# A nanobody against a cytochrome C biogenesis protein

The surface this nanobody covers is made of two helices, a short loop following the first, and a stretch near the end of the chain. It belongs to a cytochrome C biogenesis protein from Betaproteobacteria. All structures and binding outcomes here are computed predictions, and none comes from an assay.

Target sequence: MLIVYTTVGDEAAAKRLAETVIRAQLAACAQISRIESLYLWAGDMQQTPEWRIAFKTTEACYDAITTVLKADHPYELPQIIAVPVCAAHPEYALWVDSKSIAPTKQGAAHRA

Starting nanobody: EVQLVESGGGLVQAGGSLRLSCVASGITLSKKVNAWYRQPPGNERDWVATIIGDLTNYADSVKGRFTVSRDNAKNTLYLQMNSLEPEDTATYYCWDAKSLIWGQGTLVTVSS

Folding the sequences together gives this model.
Amino acid sequence: MLIVYTTVGDEAAAKRLAETVIRAQLAACAQISRIESLYLWAGDMQQTPEWRIAFKTTEACYDAITTVLKADHPYELPQIIAVPVCAAHPEYALWVDSKSIAPTKQGAAHRA
Amino acid sequence: EVQLVESGGGLVQAGGSLRLSCVASGITLSKKVNAWYRQPPGNERDWVATIIGDLTNYADSVKGRFTVSRDNAKNTLYLQMNSLEPEDTATYYCWDAKSLIWGQGTLVTVSS
Repeated sequence: MLIVYTTVGDEAAAKRLAETVIRAQLAACAQISRIESLYLWAGDMQQTPEWRIAFKTTEACYDAITTVLKADHPYELPQIIAVPVCAAHPEYALWVDSKSIAPTKQGAAHRA
Repeated sequence: EVQLVESGGGLVQAGGSLRLSCVASGITLSKKVNAWYRQPPGNERDWVATIIGDLTNYADSVKGRFTVSRDNAKNTLYLQMNSLEPEDTATYYCWDAKSLIWGQGTLVTVSS
């Protein structure tokens, strides 16, 4: 089980990305929280409101999620990071597995 | 005007094949996330298949029998359905992640 995080600058973008990943069956759940990000820019401390999305998914779906998220970030280095879940309630972990379907390349093996 | 229009549904005997088409206008499907969903009579809309660039994934119930593909020159999403079963009877919908829109649906009826 894996939690994949990303951060965006507005709530509508967070909801769109979350819906895309969920409807693509790449994650079971997307949790959205409002955060404050602090960083230095041009020598000055910035404090910026952002929205963080936490996807509950599997290791096999990470590359596909990254592909989907990158499609909507034309100018920024998007934060896309993953955290392994060391322990989870078994029924929850099974639900996450059932909703996280790792895609494969289209191949002749699917066609006769 | 942004539209998705499904076609190719109909009545078919179990074991038969059908090819569904979804033609997009007002949006471009290439290198985007698109999906097929279906709604069996009296039930919820269920995920069938997703295409993400060159990657695909399928619901377990259709894996090996259904193939999703996209013709970017025709701006068309396809669902090839083989070895059809009565349980595949549903209204089939295409969905586009960028626009978050659905098509009107095409009815597939599989008789035993």

Residues are numbered sequentially along each chain, without an antibody numbering scheme. The target's first helix presents Arg16, Glu19, Thr20, Arg23 and Ala24, followed by loop residues Gln25 and Leu26. The second helix contributes residues from Asp63 to Asp72, and the tail contributes Ile101 to Gln106. Every change is made in the binder, and each variant is compared with the working design, the best so far, which is initially the starting nanobody.

## CDR2, CDR3 and their footing on the target

How does T50Y+L55F+L100Y fare? It is predicted to be strongly deleterious. The binder's Thr50 originally hydrogen-bonds to the backbone of target Ala24, Leu55 rests on the tail from Pro103 to Lys105, and Leu100 in CDR3 meets Arg16 and Glu19. Three aromatic rings may be more than these sites can hold, but the model finds no reliable binding position, so none can be singled out.

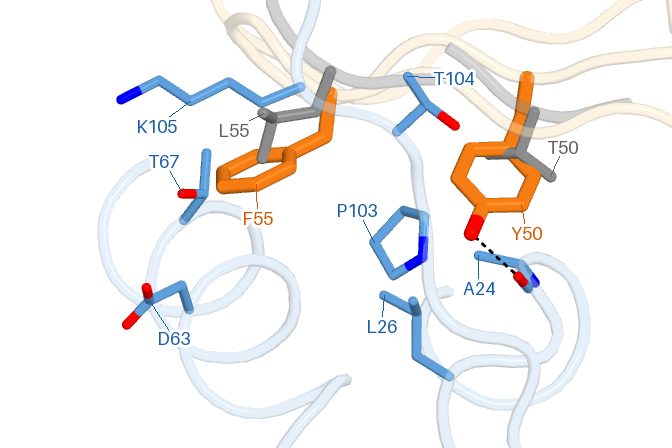
L55F and T50Y near target Ala24, Leu26 and Pro103 to Lys105, with old side chains gray, new ones orange and target residues blue. In every panel, a dashed line is a polar contact in that particular model; the description keeps to bonds found in a majority of the models.

What does D54T+N57I+W95Y do? It is predicted to impair binding severely, leaving the complex ill defined. The binder's Asp54 makes a backbone bond with target Gln106, Trp95 lies against Arg23, and Asn57 hydrogen-bonds to the backbones of Ala24 and Ile101. An isoleucine side chain cannot make that bridge, a plausible cost, though the other changes may contribute.

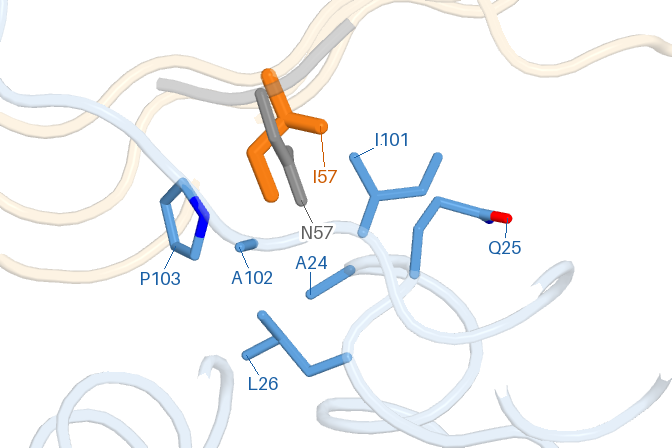
N57I beside target Ala24, Gln25, Leu26 and Ile101 to Pro103.

What about D54E alone? The change is predicted to be neutral, and Asp54 stays. The longer glutamate forms a salt bridge with target Lys105 in place of the backbone bond to Gln106. The two may be worth about the same, since water competes for exposed charges.

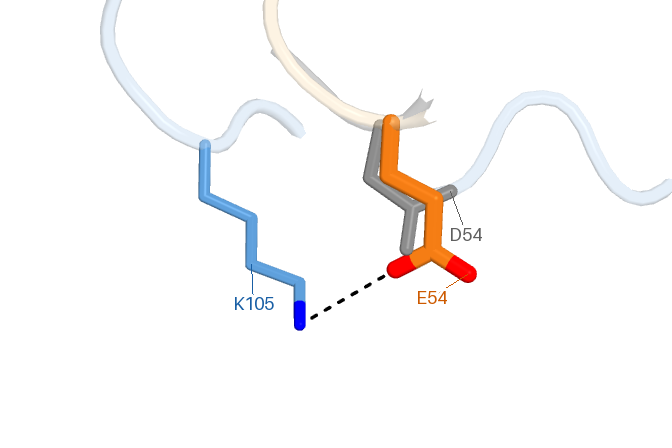
D54E beside target Lys105.

How does T56A+N57K+L100F compare? This variant is predicted to bind far more weakly and cannot be placed with confidence. In the working design, Thr56 pairs its backbone with target Thr104 and leans on Gln106. Alanine could keep that pairing, whereas a long, charged lysine seems a poor substitute for the bridging Asn57. The effect of phenylalanine near target Arg16 is unresolved.

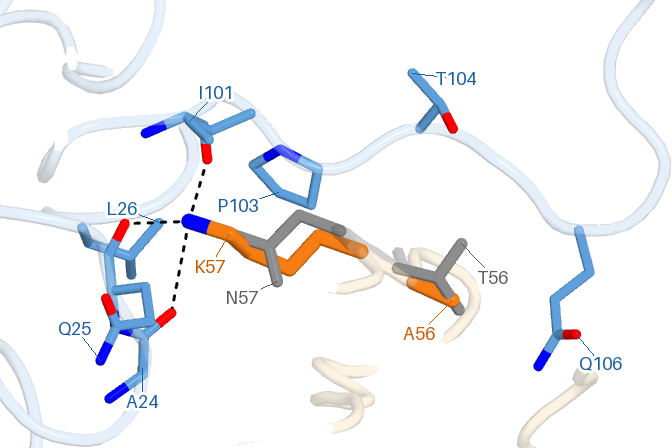
N57K and T56A near target Ala24, Ile101, Pro103, Thr104 and Gln106.

What follows from T50V+D54N+A97R? A large loss of binding is predicted, with no dependable pose. Valine removes the hydroxyl at binder position 50, asparagine removes the charge at 54, and arginine puts a long side chain where Ala97 sits against target Thr20. Crowding there is possible but unproven.

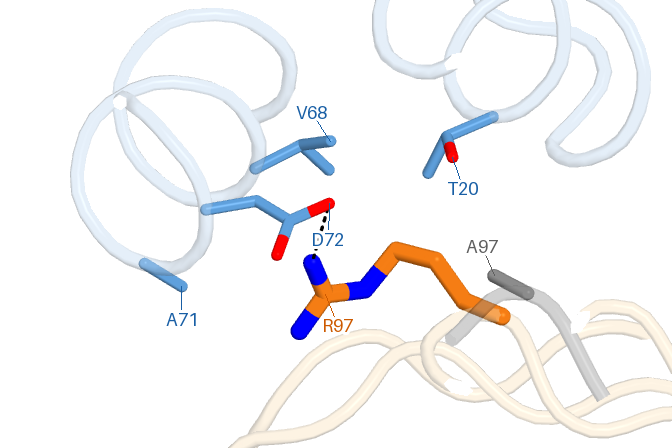
A97R among target Thr20, Val68, Ala71 and Asp72.

And T50L by itself? It is predicted to be very harmful, again without a trustworthy complex. This time the loss belongs to one position. The binder's Thr50 sits directly against target Ala24, and leucine is both larger and unable to hydrogen-bond through its side chain. Either difference could matter. The starting nanobody remains the working design.

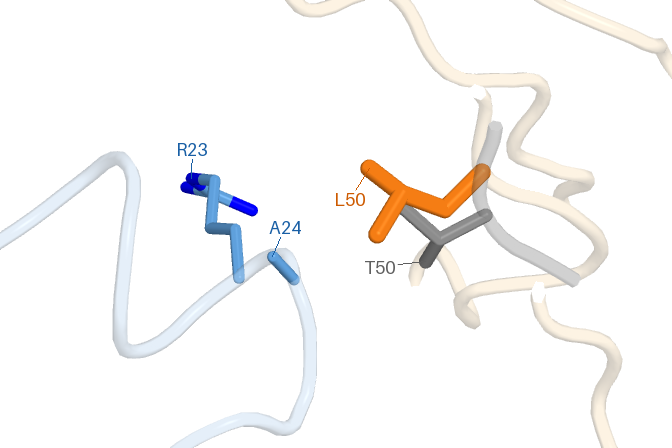
T50L beside target Arg23 and Ala24.

## CDR1, CDR3 and the helices

What is the effect of K32I in CDR1? It is predicted to improve binding, and it enters the working design. Lys32 has no lasting contact with the target, whereas isoleucine rests against Ala71 on the second helix. A nonpolar side chain probably suits that methyl group better than a flexible, charged one. The binder's Ile52 also shifts its contact from target Val68 to Pro103.

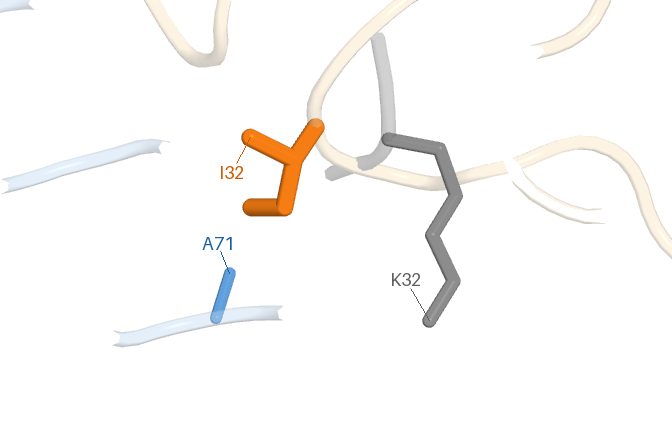
K32I beside target Ala71.

How does A97S in CDR3 fare? It is predicted to be harmless, with no gain, and is not adopted here. Serine touches target Thr20 just as alanine does, suggesting that the site accepts a small side chain with or without a hydroxyl.

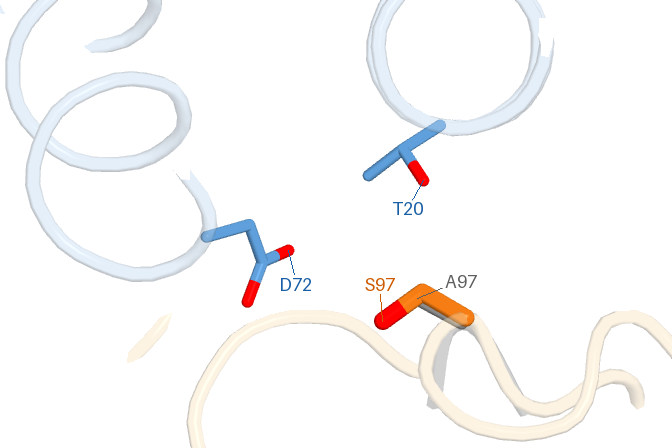
A97S near target Thr20 and Asp72.

## The CDR2 turn and its neighbors

What happens with I51V+D54W+L55F? The variant is predicted to bind more weakly. Trp54 keeps the backbone bond to target Gln106 and lies along Lys105, while Phe55 adds Asp63 and Ala64 to the tail contacts of leucine. However, Val51 loses a faint contact with Gln106, the binder's framework Val68 loses its bond to that residue, and Asn57 no longer bonds to Ala24. The added surface may not repay the lost hydrogen bonds.

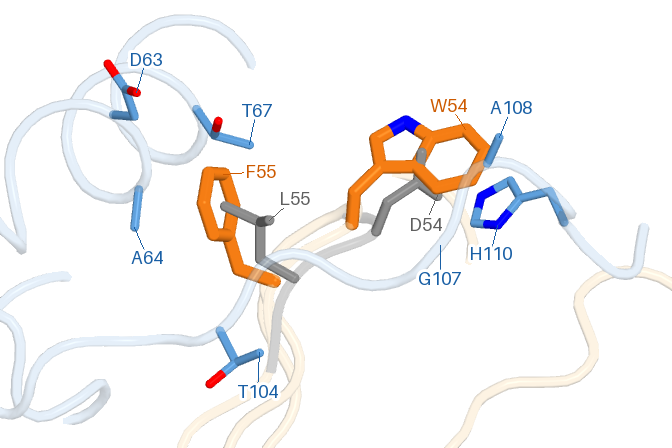
L55F and D54W near target Asp63, Ala64, Thr67, Thr104 and His110.

What about I51L+D54S+L55T at the same positions? This combination is predicted to be strongly deleterious. Thr55 still meets target Pro103 to Lys105, but Leu51 makes no steady contact, and Ser54 only grazes the tail, without the backbone bond to Gln106. The binder's Asn57 again loses its bond to Ala24. A loosened CDR2 is a reasonable inference.

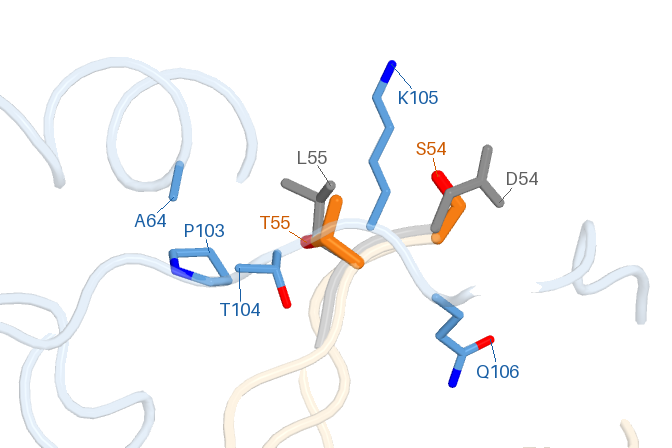
L55T and D54S near target Ala64 and Pro103 to Gln106.

How does K31P+L55W+A97S compare? It is predicted to bind more tightly, and all three changes are carried forward. Neither lysine nor proline at 31 holds a target contact, and Ser97 stays against Thr20. The broad ring of Trp55 spans from the target's tail to Asp63 and Ala64. Phenylalanine reached those residues too, but here Asn57 keeps its bond to Ala24, although the framework bond to Gln106 is again lost. Since A97S was neutral alone, tryptophan is a likely contributor, though proline might also help by stiffening CDR1.

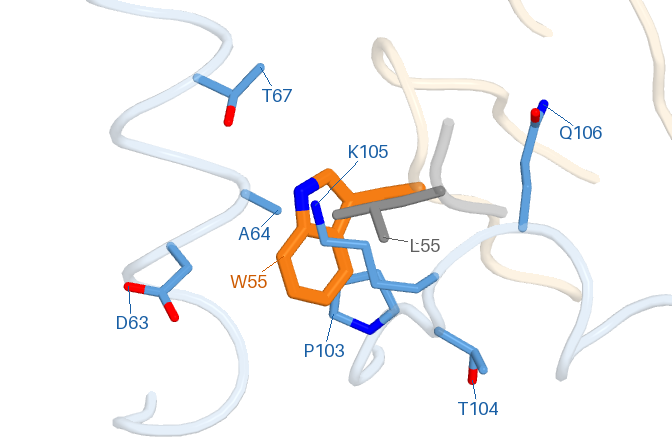
L55W among target Asp63, Ala64, Thr67 and Pro103 to Gln106.

What does I52Y+Y58R+S97G do? It is predicted to impair binding greatly. Tyr52 keeps isoleucine's contact with target Leu26 and extends to Ala64 and Pro103, while Trp55 loses Asp63 and Ala64, as though the rings compete for space. The binder's Thr50 also loses its bond to Ala24. Arg58 gives up a slight contact with Ile101, and Gly97 now meets Thr20 through a backbone hydrogen bond.

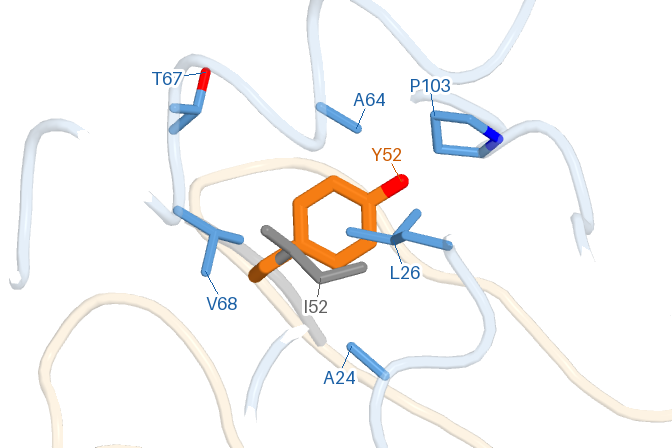
I52Y among target Ala24, Leu26, Ala64, Val68 and Pro103.

And T50F+I52Y+G53Q? Much weaker binding is predicted. Phe50 covers target Ala24, Leu26 and Pro103 but lacks threonine's hydrogen bond. Tyr52 moves from Leu26 to Thr67, Val68 and Ala71, bonding to the Thr67 backbone, and Gln53 brushes Thr67. Meanwhile the binder's Ile32 loses Ala71, and Asn57 trades its bond to Ala24 for one to Ala102. The larger residues appear to displace existing contacts.

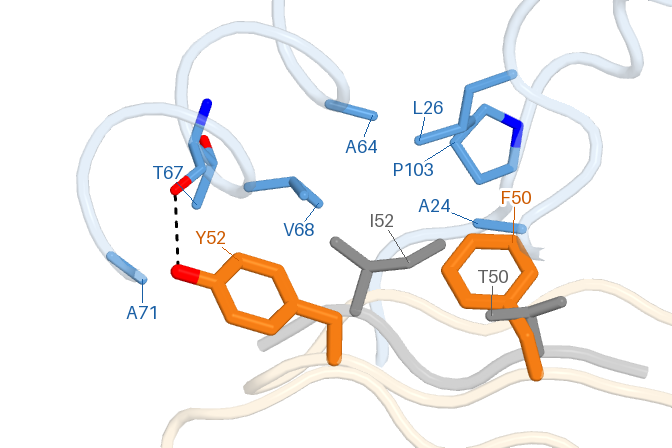
I52Y and T50F among target Ala24, Leu26, Thr67, Val68, Ala71 and Pro103.

## The rim and center of the patch

What comes of I32Y+G53A+S97A? The variant is predicted to be very harmful. Tyr32 keeps target Ala71 and adds a hydrogen bond to Asp72, Ala53 lightly touches Thr67, and Ala97 stays on Thr20. Yet the binder's Thr50 and Asn57 both lose their bonds to Ala24. A large ring at the rim may shift the binder enough to disturb the center, though the change is not tested alone.

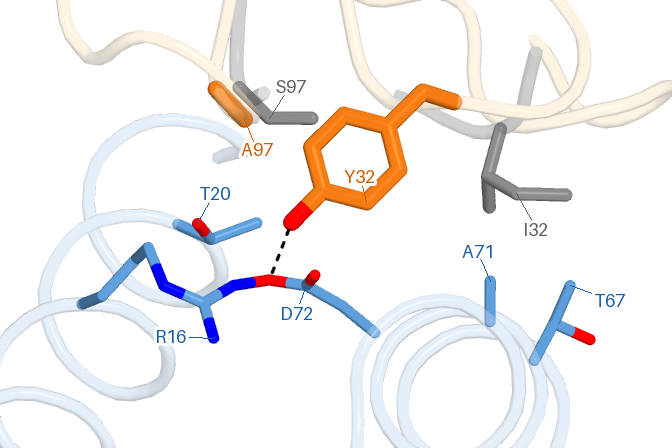
I32Y and S97A near target Thr20, Thr67, Ala71 and Asp72.

How does T50F+W55T+S97Q fare? It is predicted to be severely deleterious, with no credible binding arrangement. It enlarges the binder residues facing target Ala24 and Thr20 and removes the ring linking the second helix to the tail. Any of these could be responsible.

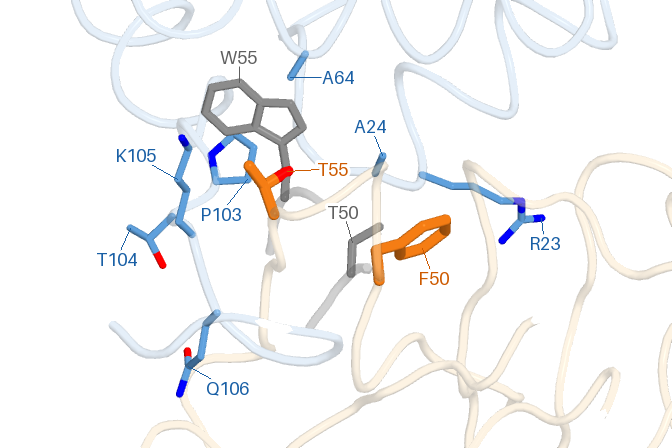
W55T and T50F near target Arg23, Ala24, Ala64 and Pro103 to Gln106.

What is the effect of N34V+G53A+L100M? It is predicted to be beneficial and becomes the working design. By now Leu100 touches only target Arg16, and the longer, flexible methionine reaches Glu19 as well, probably lying along their aliphatic stems. Ala53 skims Thr67. Val34, like asparagine, stays clear of the target, but its neighbors Ile32 and Val33 gain Val68 and Ala24, respectively. Credit cannot be divided among the changes. The binder's Thr50 loses its bond to Ala24, so that bond appears dispensable here.

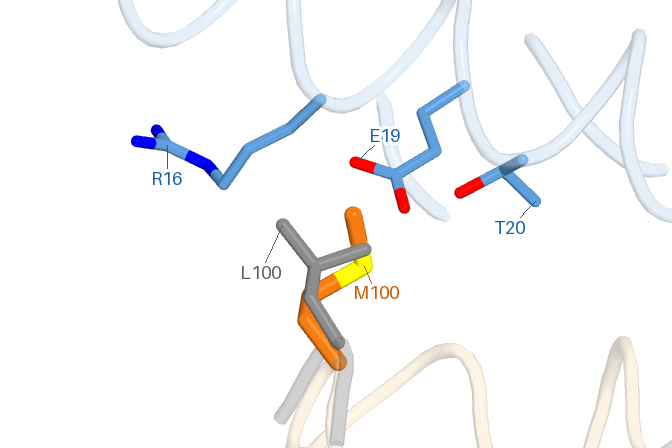
L100M beside target Arg16, Glu19 and Thr20.

What about T50R+S97I+M100A? Binding is predicted to be far weaker, and the pose is uncertain. Arginine brings bulk and charge to Thr50's close contact with target Ala24, isoleucine enlarges the residue facing Thr20, and alanine is probably too short to span Arg16 and Glu19. Their separate costs are unknown.

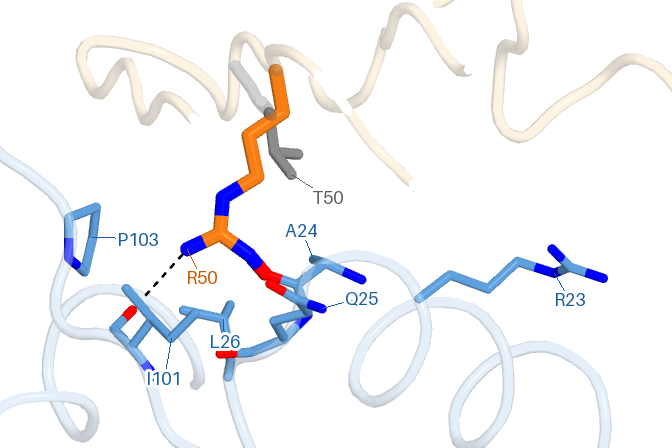
T50R among target Arg23 to Leu26, Ile101 and Pro103.

How does I32T+V33P+T56A compare? It is predicted to impair binding and is not kept. Thr32 only skirts target Ala71 and Asp72, giving up isoleucine's nonpolar contacts with Val68 and Ala71. Pro33 retains Thr20 and Ala24 and adds Val68, while Ala56 preserves threonine's tail contacts. The framework bond to Gln106 returns, but the binder's Tyr37 loses its bond to Gln25 and Trp95 leaves Glu19. These losses, with the poorer fit at 32, may explain the decline.

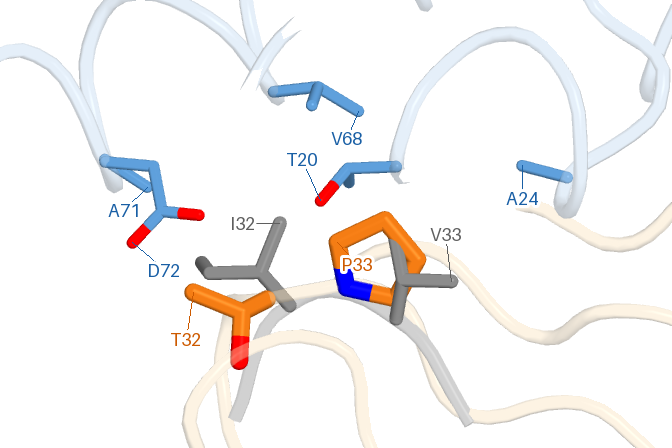
V33P and I32T near target Thr20, Ala24, Val68, Ala71 and Asp72.

## The whole interface

The best design carries K31P+K32I+N34V+G53A+L55W+A97S+L100M. It is predicted to bind far more tightly than the starting nanobody, with a confidently modelled interface.

Final nanobody: EVQLVESGGGLVQAGGSLRLSCVASGITLSPIVVAWYRQPPGNERDWVATIIADWTNYADSVKGRFTVSRDNAKNTLYLQMNSLEPEDTATYYCWDSKSMIWGQGTLVTVSS

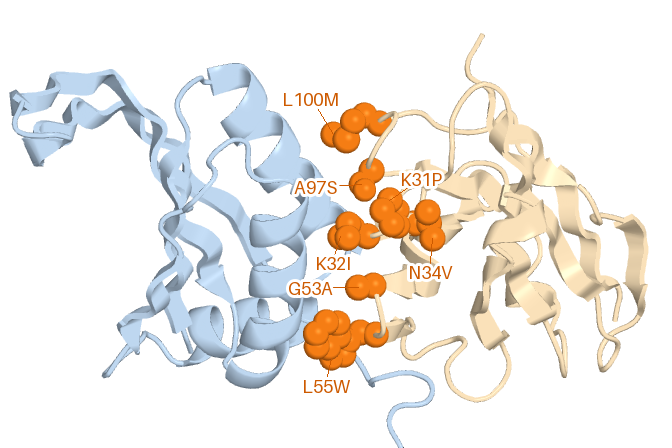
The final complex, with the target pale blue, the binder pale orange and side chains that differ from the start shown as orange spheres.

At the center, the predictions favor compact binder residues around target Ala24 and Leu26: Val33, Thr50 and Ile52. Beside them, Asn57 bridges the backbones of Ala24 and Ile101, and every variant that loses its Ala24 bond fares worse. Framework Tyr37 and Trp47 support this region, and the backbone at binder positions 54 and 56 pairs with the target's tail.

Around that center, the predictions favor mostly nonpolar contacts. Isoleucine at 32, the only gain isolated by a single change, covers target Val68 and Ala71. Tryptophan at 55 spans the second helix and tail. Along the first helix, the binder's Trp95 and Trp102 lie against Arg23, alanine or serine at 97 faces Thr20, and methionine at 100 reaches Arg16 and Glu19.

The predictions disfavor replacing Thr50 or Asn57, putting tyrosine at 32 or 52, and placing large residues at 97, although only T50L is tested alone. New contacts at the rim seem worth having only when the center stays in place.